# Design review of a minibinder against a HigA2-like protein

The target was a HigA2-like helix-turn-helix domain-containing protein from Pseudomonadota.

Target sequence: MAIEYYDSVWDAIEDTPEEALNMRLRSELMARIAGRVREWDITQKEAAHRLGITQPRLNDLLNGQINKFSLDALVNLTGPANFHLELEIEDEKGVAA

Starting binder sequence: NEVEEDLKKIEEKVESPSDEEARSIASFLYMIKMNYDVTPEEKERIEKAFEKLIELRKKKKKQ

Every structure and outcome here was computed, with nothing measured in a laboratory.

1. The starting binder, serving as the reference, received Met31→Phe and Phe50→Tyr. In helix 2, Met31 had nestled among target Met30, Ala31, Ala34, Leu61 and Gly64; in helix 3, Phe50 had touched target Tyr5 and Val9. In short, the prediction was far worse. Tyr50 added target Tyr6, but Phe31 kept only Ala34, suggesting that a rigid ring fitted that site poorly. Neither edit was kept.

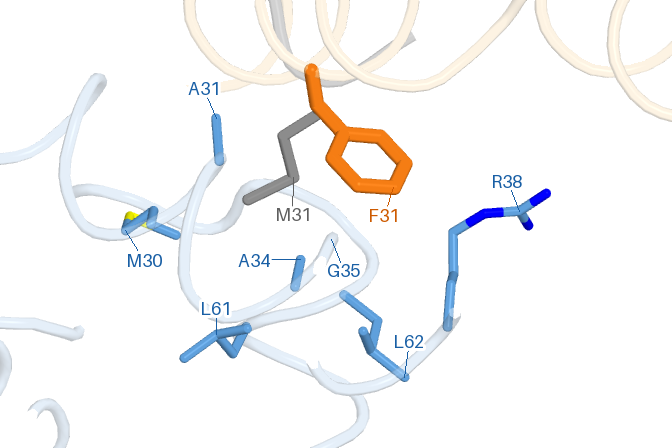
Met31→Phe, with the old side chain in gray, the new one in orange and target residues including Met30, Ala34 and Leu61 in blue. Each close-up shows one of several predicted models, with close polar atoms joined by dashes; only those that persist from model to model count as bonds in the text.

2. Ser24→Ala and Asn35→Asp both changed helix 2. Ser24 had only grazed target Gly64 through Asn67, while Asn35 had hydrogen-bonded to the backbone of target Ala31 and, through its own backbone, to target Arg38. The variant's predicted grip loosened sharply, and it was dropped. Ala24 remained peripheral, but Asp35 lost both bonds. Aspartate lacks the amide hydrogen needed to bond to a backbone carbonyl, which plausibly contributed.

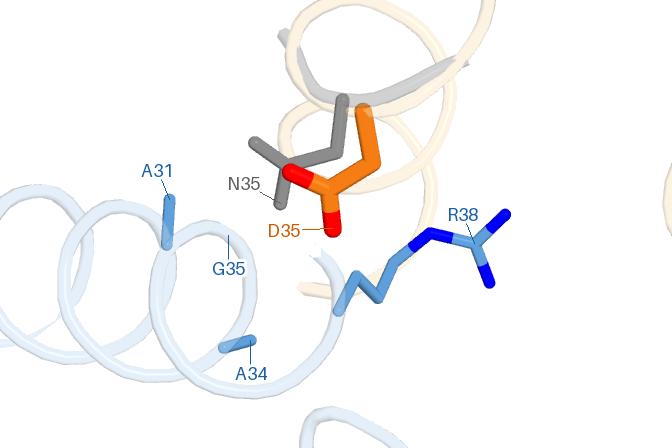
Asn35→Asp beside target Ala31, Ala34, Gly35 and Arg38.

3. Ser27→Ala and Met31→Ile altered successive turns of helix 2. Ser27 had rested against target Gly64 and Ile66, and Met31 had reached from target Ala31 and Ala34 to Met30, Leu61 and Gly64. With these edits built in, the target was predicted to find the binder a tighter partner, and this variant became the reference. Ala27 kept serine's contacts, while Ile31 settled on target Ala31 and Ala34. Alanine may have stabilized the helix and avoided burying a hydroxyl, and isoleucine may have fitted compactly, but their contributions were not separated.

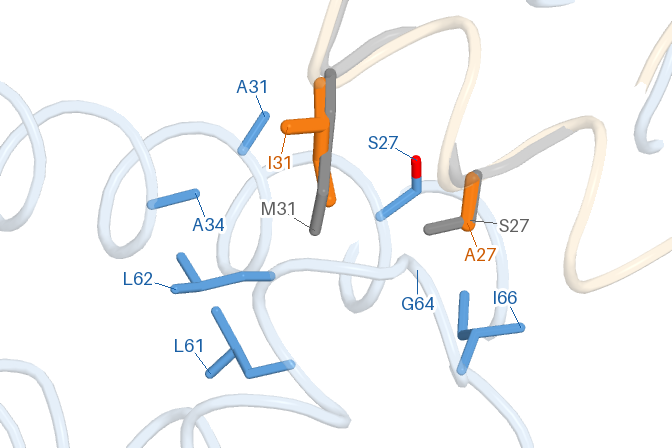
Met31→Ile and Ser27→Ala with target Ala31, Ala34, Gly64 and Ile66.

4. Lys33→Tyr in helix 2 came with Arg57→Phe in helix 3. Lys33 had made no lasting contact; Arg57 had lain against target Ala12 and Ile13, bonded to their backbones and formed a salt bridge with target Asp15. Modelled in complex, the variant seemed a stronger binder and became the reference. Tyr33 reached target Ala2, and Phe57 covered Ala12 and Ile13 without arginine's polar bonds. Added nonpolar burial probably outweighed those losses, though neither edit could be credited alone.

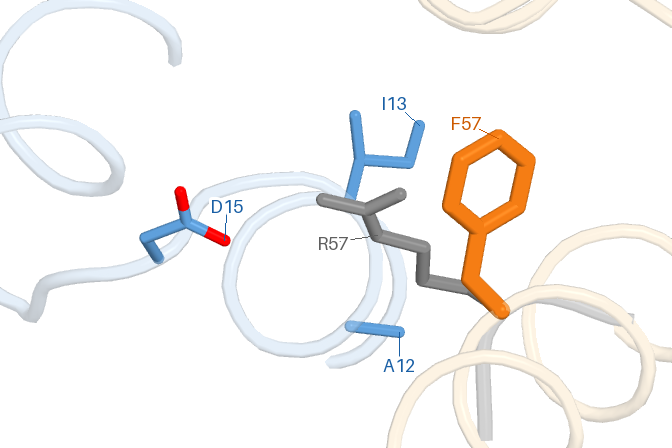
Arg57→Phe beside target Ala12, Ile13 and Asp15.

5. Asp6→Lys and Glu20→Lys reversed two binder charges. Asp6, in helix 1, had no stable target partner; Glu20, in helix 2, had touched target Asn67 and bonded to it through the binder backbone. In a word, the prediction was worse, so the reference stood. Lys20 preserved both interactions and Lys6 remained unengaged, leaving the decline unexplained by the contacts.

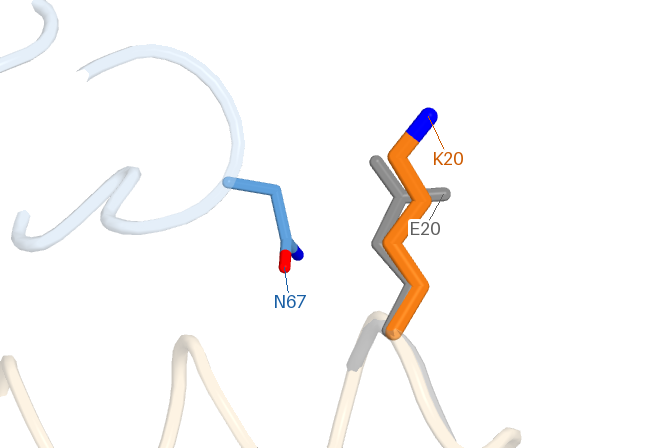
Glu20→Lys next to target Asn67.

6. Tyr36→Leu changed a binder loop residue that leaned on target Arg38, and Phe50→Met replaced the ring lying against target Tyr5, Tyr6 and Val9. The computed grip loosened, and both edits were discarded. Leu36 still met Arg38, but Met50 retained only Val9, and binder Glu2 lost its salt bridge to Arg38. Losing aromatic contact with the two target tyrosines was one likely cost.

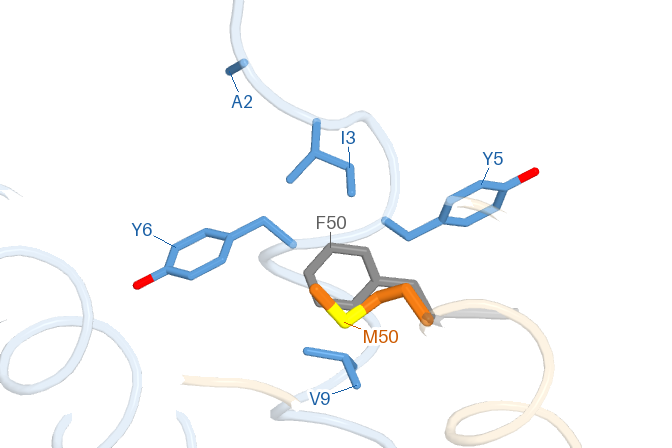
Phe50→Met with target Tyr5, Tyr6 and Val9.

7. Ile54→Tyr and Phe57→Tyr both lay in helix 3. Ile54 had touched target Tyr5, Ser8 and Val9, and Phe57 had covered target Ala12 and Ile13. So edited, the binder was predicted to be an essentially unchanged partner, and the reference stayed. Both tyrosines kept the old contacts, and Tyr54 also reached Ala12. This stretch apparently had room for larger side chains without rewarding them.

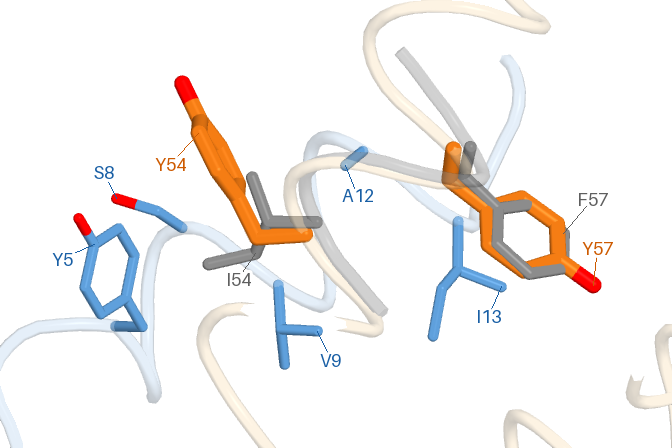
Ile54→Tyr and Phe57→Tyr along target Tyr5, Ser8, Val9, Ala12 and Ile13.

8. Lys43→Tyr accompanied Phe50→Tyr in helix 3. Lys43 had just brushed target Met1, while Phe50 had met target Tyr5, Tyr6 and Val9. In the modelled complex, the variant seemed no different as a binder and was not adopted. Tyr43 found no steady partner, and Tyr50 held Tyr5 and Val9. This tolerance of Tyr50 pointed to Phe31 as the likelier problem in variant 1.

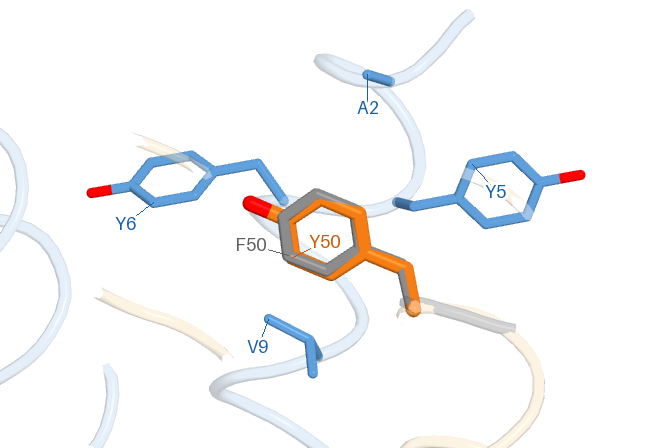
Phe50→Tyr near target Ala2, Tyr5, Tyr6 and Val9.

9. Glu2→Trp, near the binder's N-terminus, was paired with Asn35→Gln. Glu2 had formed a salt bridge with target Arg38; Asn35 had touched target Gly35 and hydrogen-bonded to Ala31 and Arg38. The one-word verdict from the prediction was worse, and the pair was dropped. Trp2 made no lasting contact, and Gln35 lay against Ala31 and Gly35 with neither hydrogen bond. Binder Asp37 took up a salt bridge to Arg38, so a misplaced, longer amide at position 35 may have mattered more.

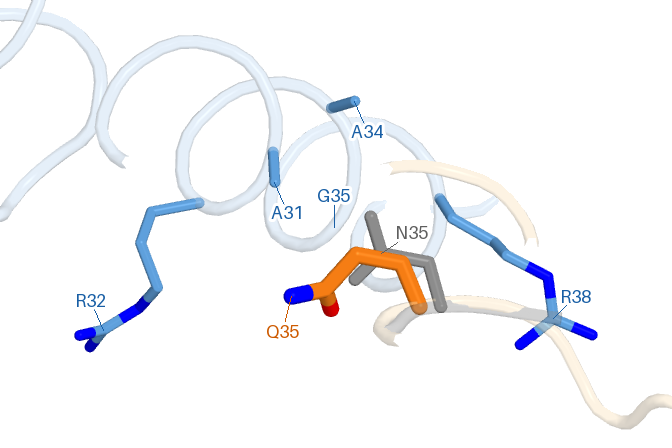
Asn35→Gln beside target Ala31, Gly35 and Arg38.

10. Ala26→Lys in helix 2 came with Lys61→Glu at the end of helix 3. Ala26 had sat against target Val9 and Trp10, and Lys61 had bonded to the backbones of target Asp11, Ala12 and Glu14. The predicted grip weakened greatly, and the reference was retained. Lys26 kept alanine's contacts and bonded to the backbone of target Tyr6, while Glu61 disengaged. Glutamate cannot donate hydrogen bonds to carbonyls as lysine does, and burying a charge at position 26 may have added a penalty.

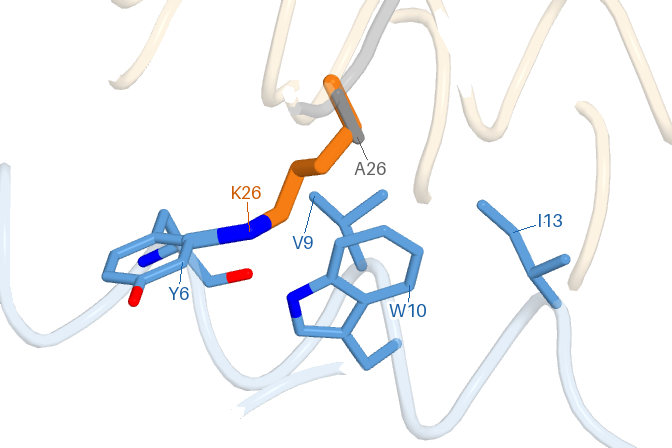
Ala26→Lys among target Tyr6, Val9, Trp10 and Ile13.

11. Glu20→Asn and Tyr33→Ile changed opposite ends of helix 2, where Glu20 had engaged target Asn67 and Tyr33 had touched target Ala2. The target was predicted to find this binder much the same partner, and the edits were not carried forward. Asn20 still touched Asn67 without the backbone bond, and Ile33 still met Ala2. That bond seemed dispensable, as did a ring at position 33.

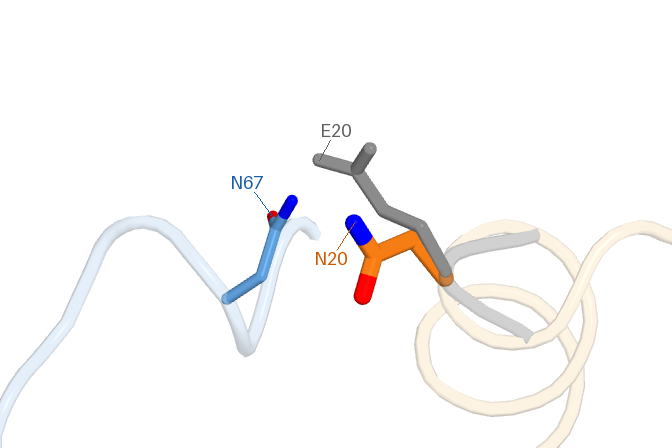
Glu20→Asn next to target Asn67.

12. Tyr30→Trp in helix 2 was combined with Leu53→Asn in helix 3. Tyr30 had fitted among target Ile3, Tyr6, Glu28 and Ala31, hydrogen-bonding to Glu28, and Leu53 had touched target Val9. Modelled with the target, the variant appeared a weaker binder and was set aside. Trp30 kept only Ile3 and Tyr6, while Asn53 scarcely reached Val9. Either the missing hydroxyl bond or the lost nonpolar contact could have been responsible.

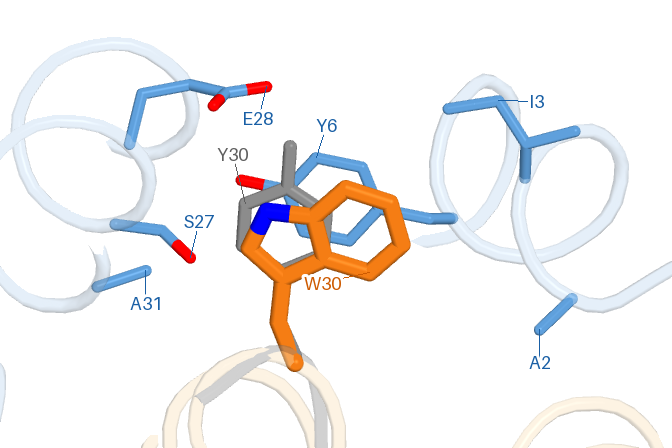
Tyr30→Trp among target Ile3, Tyr6, Glu28 and Ala31.

13. Glu47→Phe joined Phe50→Tyr in helix 3. Glu47 had touched target Met1, Ala2 and Tyr5 and bonded to the Ala2 backbone; Phe50 had met target Tyr5, Tyr6 and Val9. Summed up in a word, the prediction was neutral, and the reference remained. Phe47 kept the same neighbours without the bond, and Tyr50 again held Tyr5 and Val9. The target's N-terminus appeared to accept quite different side chains.

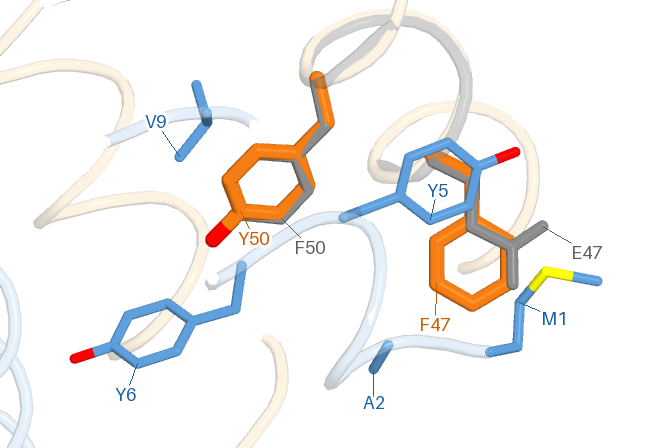
Phe50→Tyr and Glu47→Phe with target Met1, Ala2, Tyr5, Tyr6 and Val9.

14. Phe28→Leu and Tyr33→Arg replaced two rings in helix 2 that had rested on target Asn63 and Ala2, respectively. The modelled grip neither tightened nor loosened, and neither edit was kept. Leu28 maintained the Asn63 contact, whereas Arg33 had no stable partner. Since losing the Ala2 contact cost little, Phe57 seemed the likelier source of the gain in variant 4.

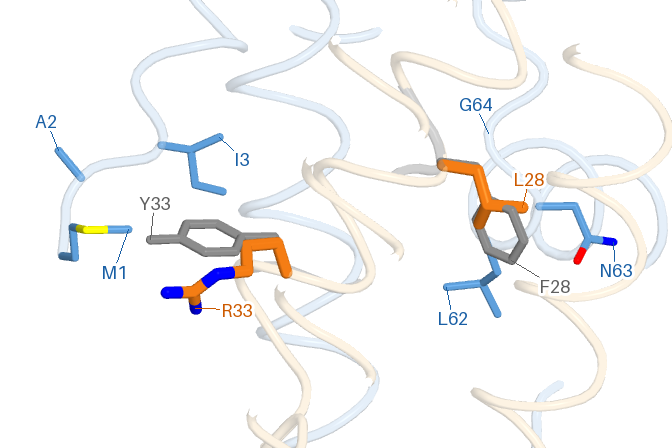
Phe28→Leu and Tyr33→Arg with target residues including Ala2 and Asn63.

15. Arg23→Ile and Phe28→Trp also fell in helix 2. Arg23 had stretched across target Trp10, Ile13, Glu14, Met23 and Asn67, forming a salt bridge with Glu14, and Phe28 had touched target Asn63. Carrying these edits, the binder was predicted to be a far looser partner, so the reference stood. Ile23 kept the nonpolar neighbours and added target Ile66 but lost Glu14 and Asn67; Trp28 still met Asn63. Arginine's reach and charge were probably missed, although tryptophan's bulk could have contributed.

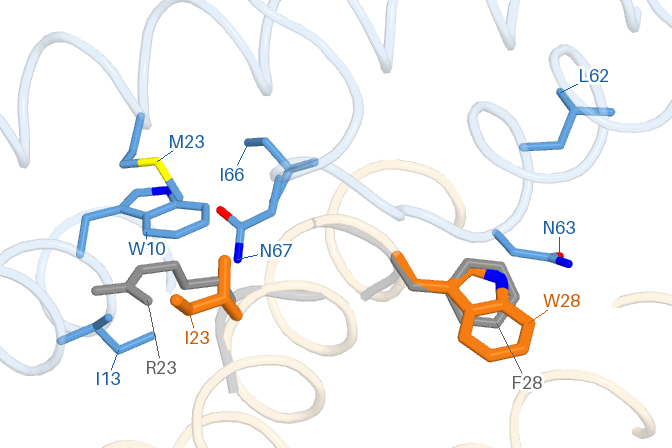
Arg23→Ile and Phe28→Trp with target Trp10, Ile13, Met23, Asn63 and Ile66.

16. Glu2→Asp shortened the binder side chain paired with target Arg38, and Glu47→Gln neutralized the one lying against target Met1, Ala2 and Tyr5. In the computed complex, the variant seemed to bind about as well and was not taken forward. Asp2 lost the salt bridge, and Gln47 only skimmed target Ile3, Glu4 and Tyr5. Both original interactions therefore looked peripheral.

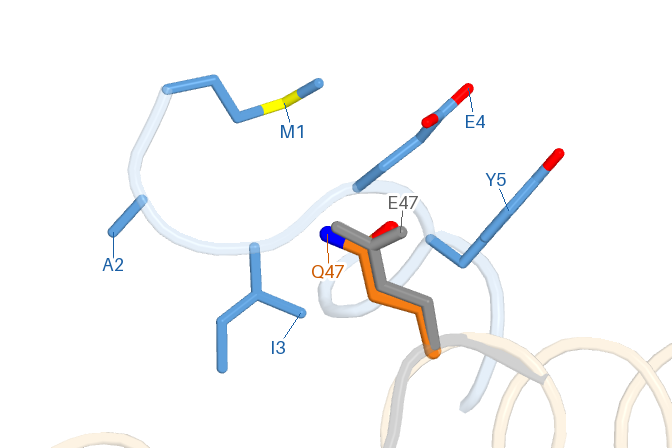
Glu47→Gln beside target Met1 through Tyr5.

17. Glu20→Lys was paired with Glu51→Lys in helix 3. Glu20 had touched and hydrogen-bonded to target Asn67, as Glu51 had to target Tyr5. The prediction, in a word, was neutral, and the reference was unchanged. Both lysines preserved those interactions, suggesting that neither site needed a negative charge. This cast suspicion on Asp6→Lys in variant 5, without isolating it.

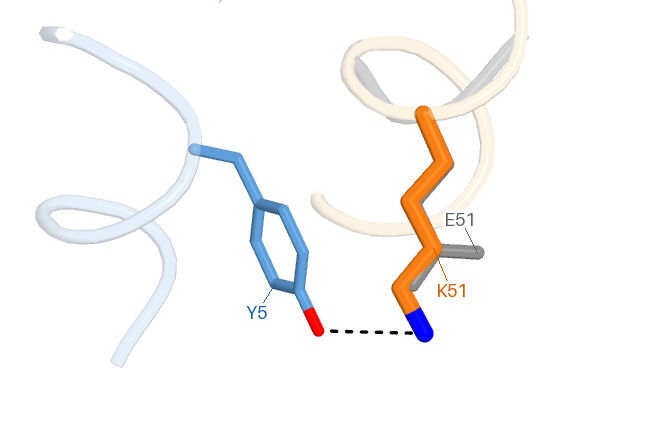
Glu51→Lys next to target Tyr5.

The best design overall was variant 4, which carried Ser27→Ala, Met31→Ile, Lys33→Tyr and Arg57→Phe. It was predicted to bind better than the starting binder, with a confidently modelled interface.

Final binder sequence: NEVEEDLKKIEEKVESPSDEEARSIAAFLYIIYMNYDVTPEEKERIEKAFEKLIELFKKKKKQ

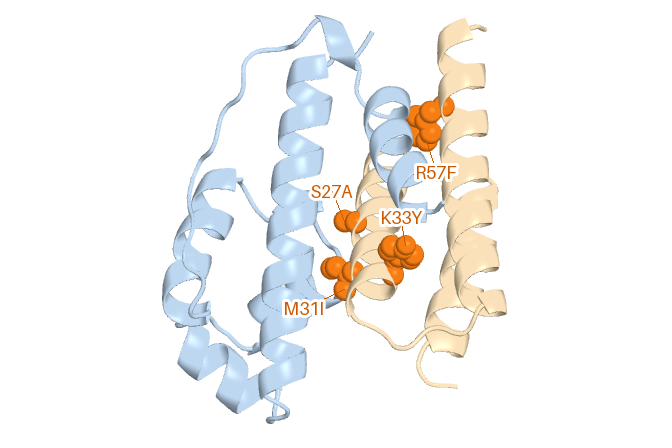
The whole final complex, with the target in pale blue, the binder in pale orange and the side chains that differ from the start as orange spheres.

The predictions favored a largely nonpolar face on binder helices 2 and 3. On helix 2, that meant small residues at position 26, against target Val9 and Trp10, and at 27, against target Gly64 and Ile66. It also meant an aliphatic residue at 31 facing target Ala31 and Ala34, and a tyrosine at 30 able to bond to target Glu28. On helix 3, they favored phenylalanine or tyrosine at 50 and 57, with hydrophobic side chains at 53 and 54, together covering the target from Tyr5 to Ile13.

Around that face, the predictions favored keeping three polar binder residues: Arg23 for its salt bridge to target Glu14, Asn35 for its bonds to target Ala31 and Arg38, and Lys61 for the target backbone around Asp11 to Glu14. Binder positions 20, 33, 43, 47 and 51 were more permissive. The changes to avoid, each inferred from paired edits, were a ring at 31, lysine at 26, tryptophan at 30, loss of the ring at 50, a polar residue at 53, possibly charge reversal at 6, and replacement of Arg23, Asn35 or Lys61, even by a close relative in the case of Asn35.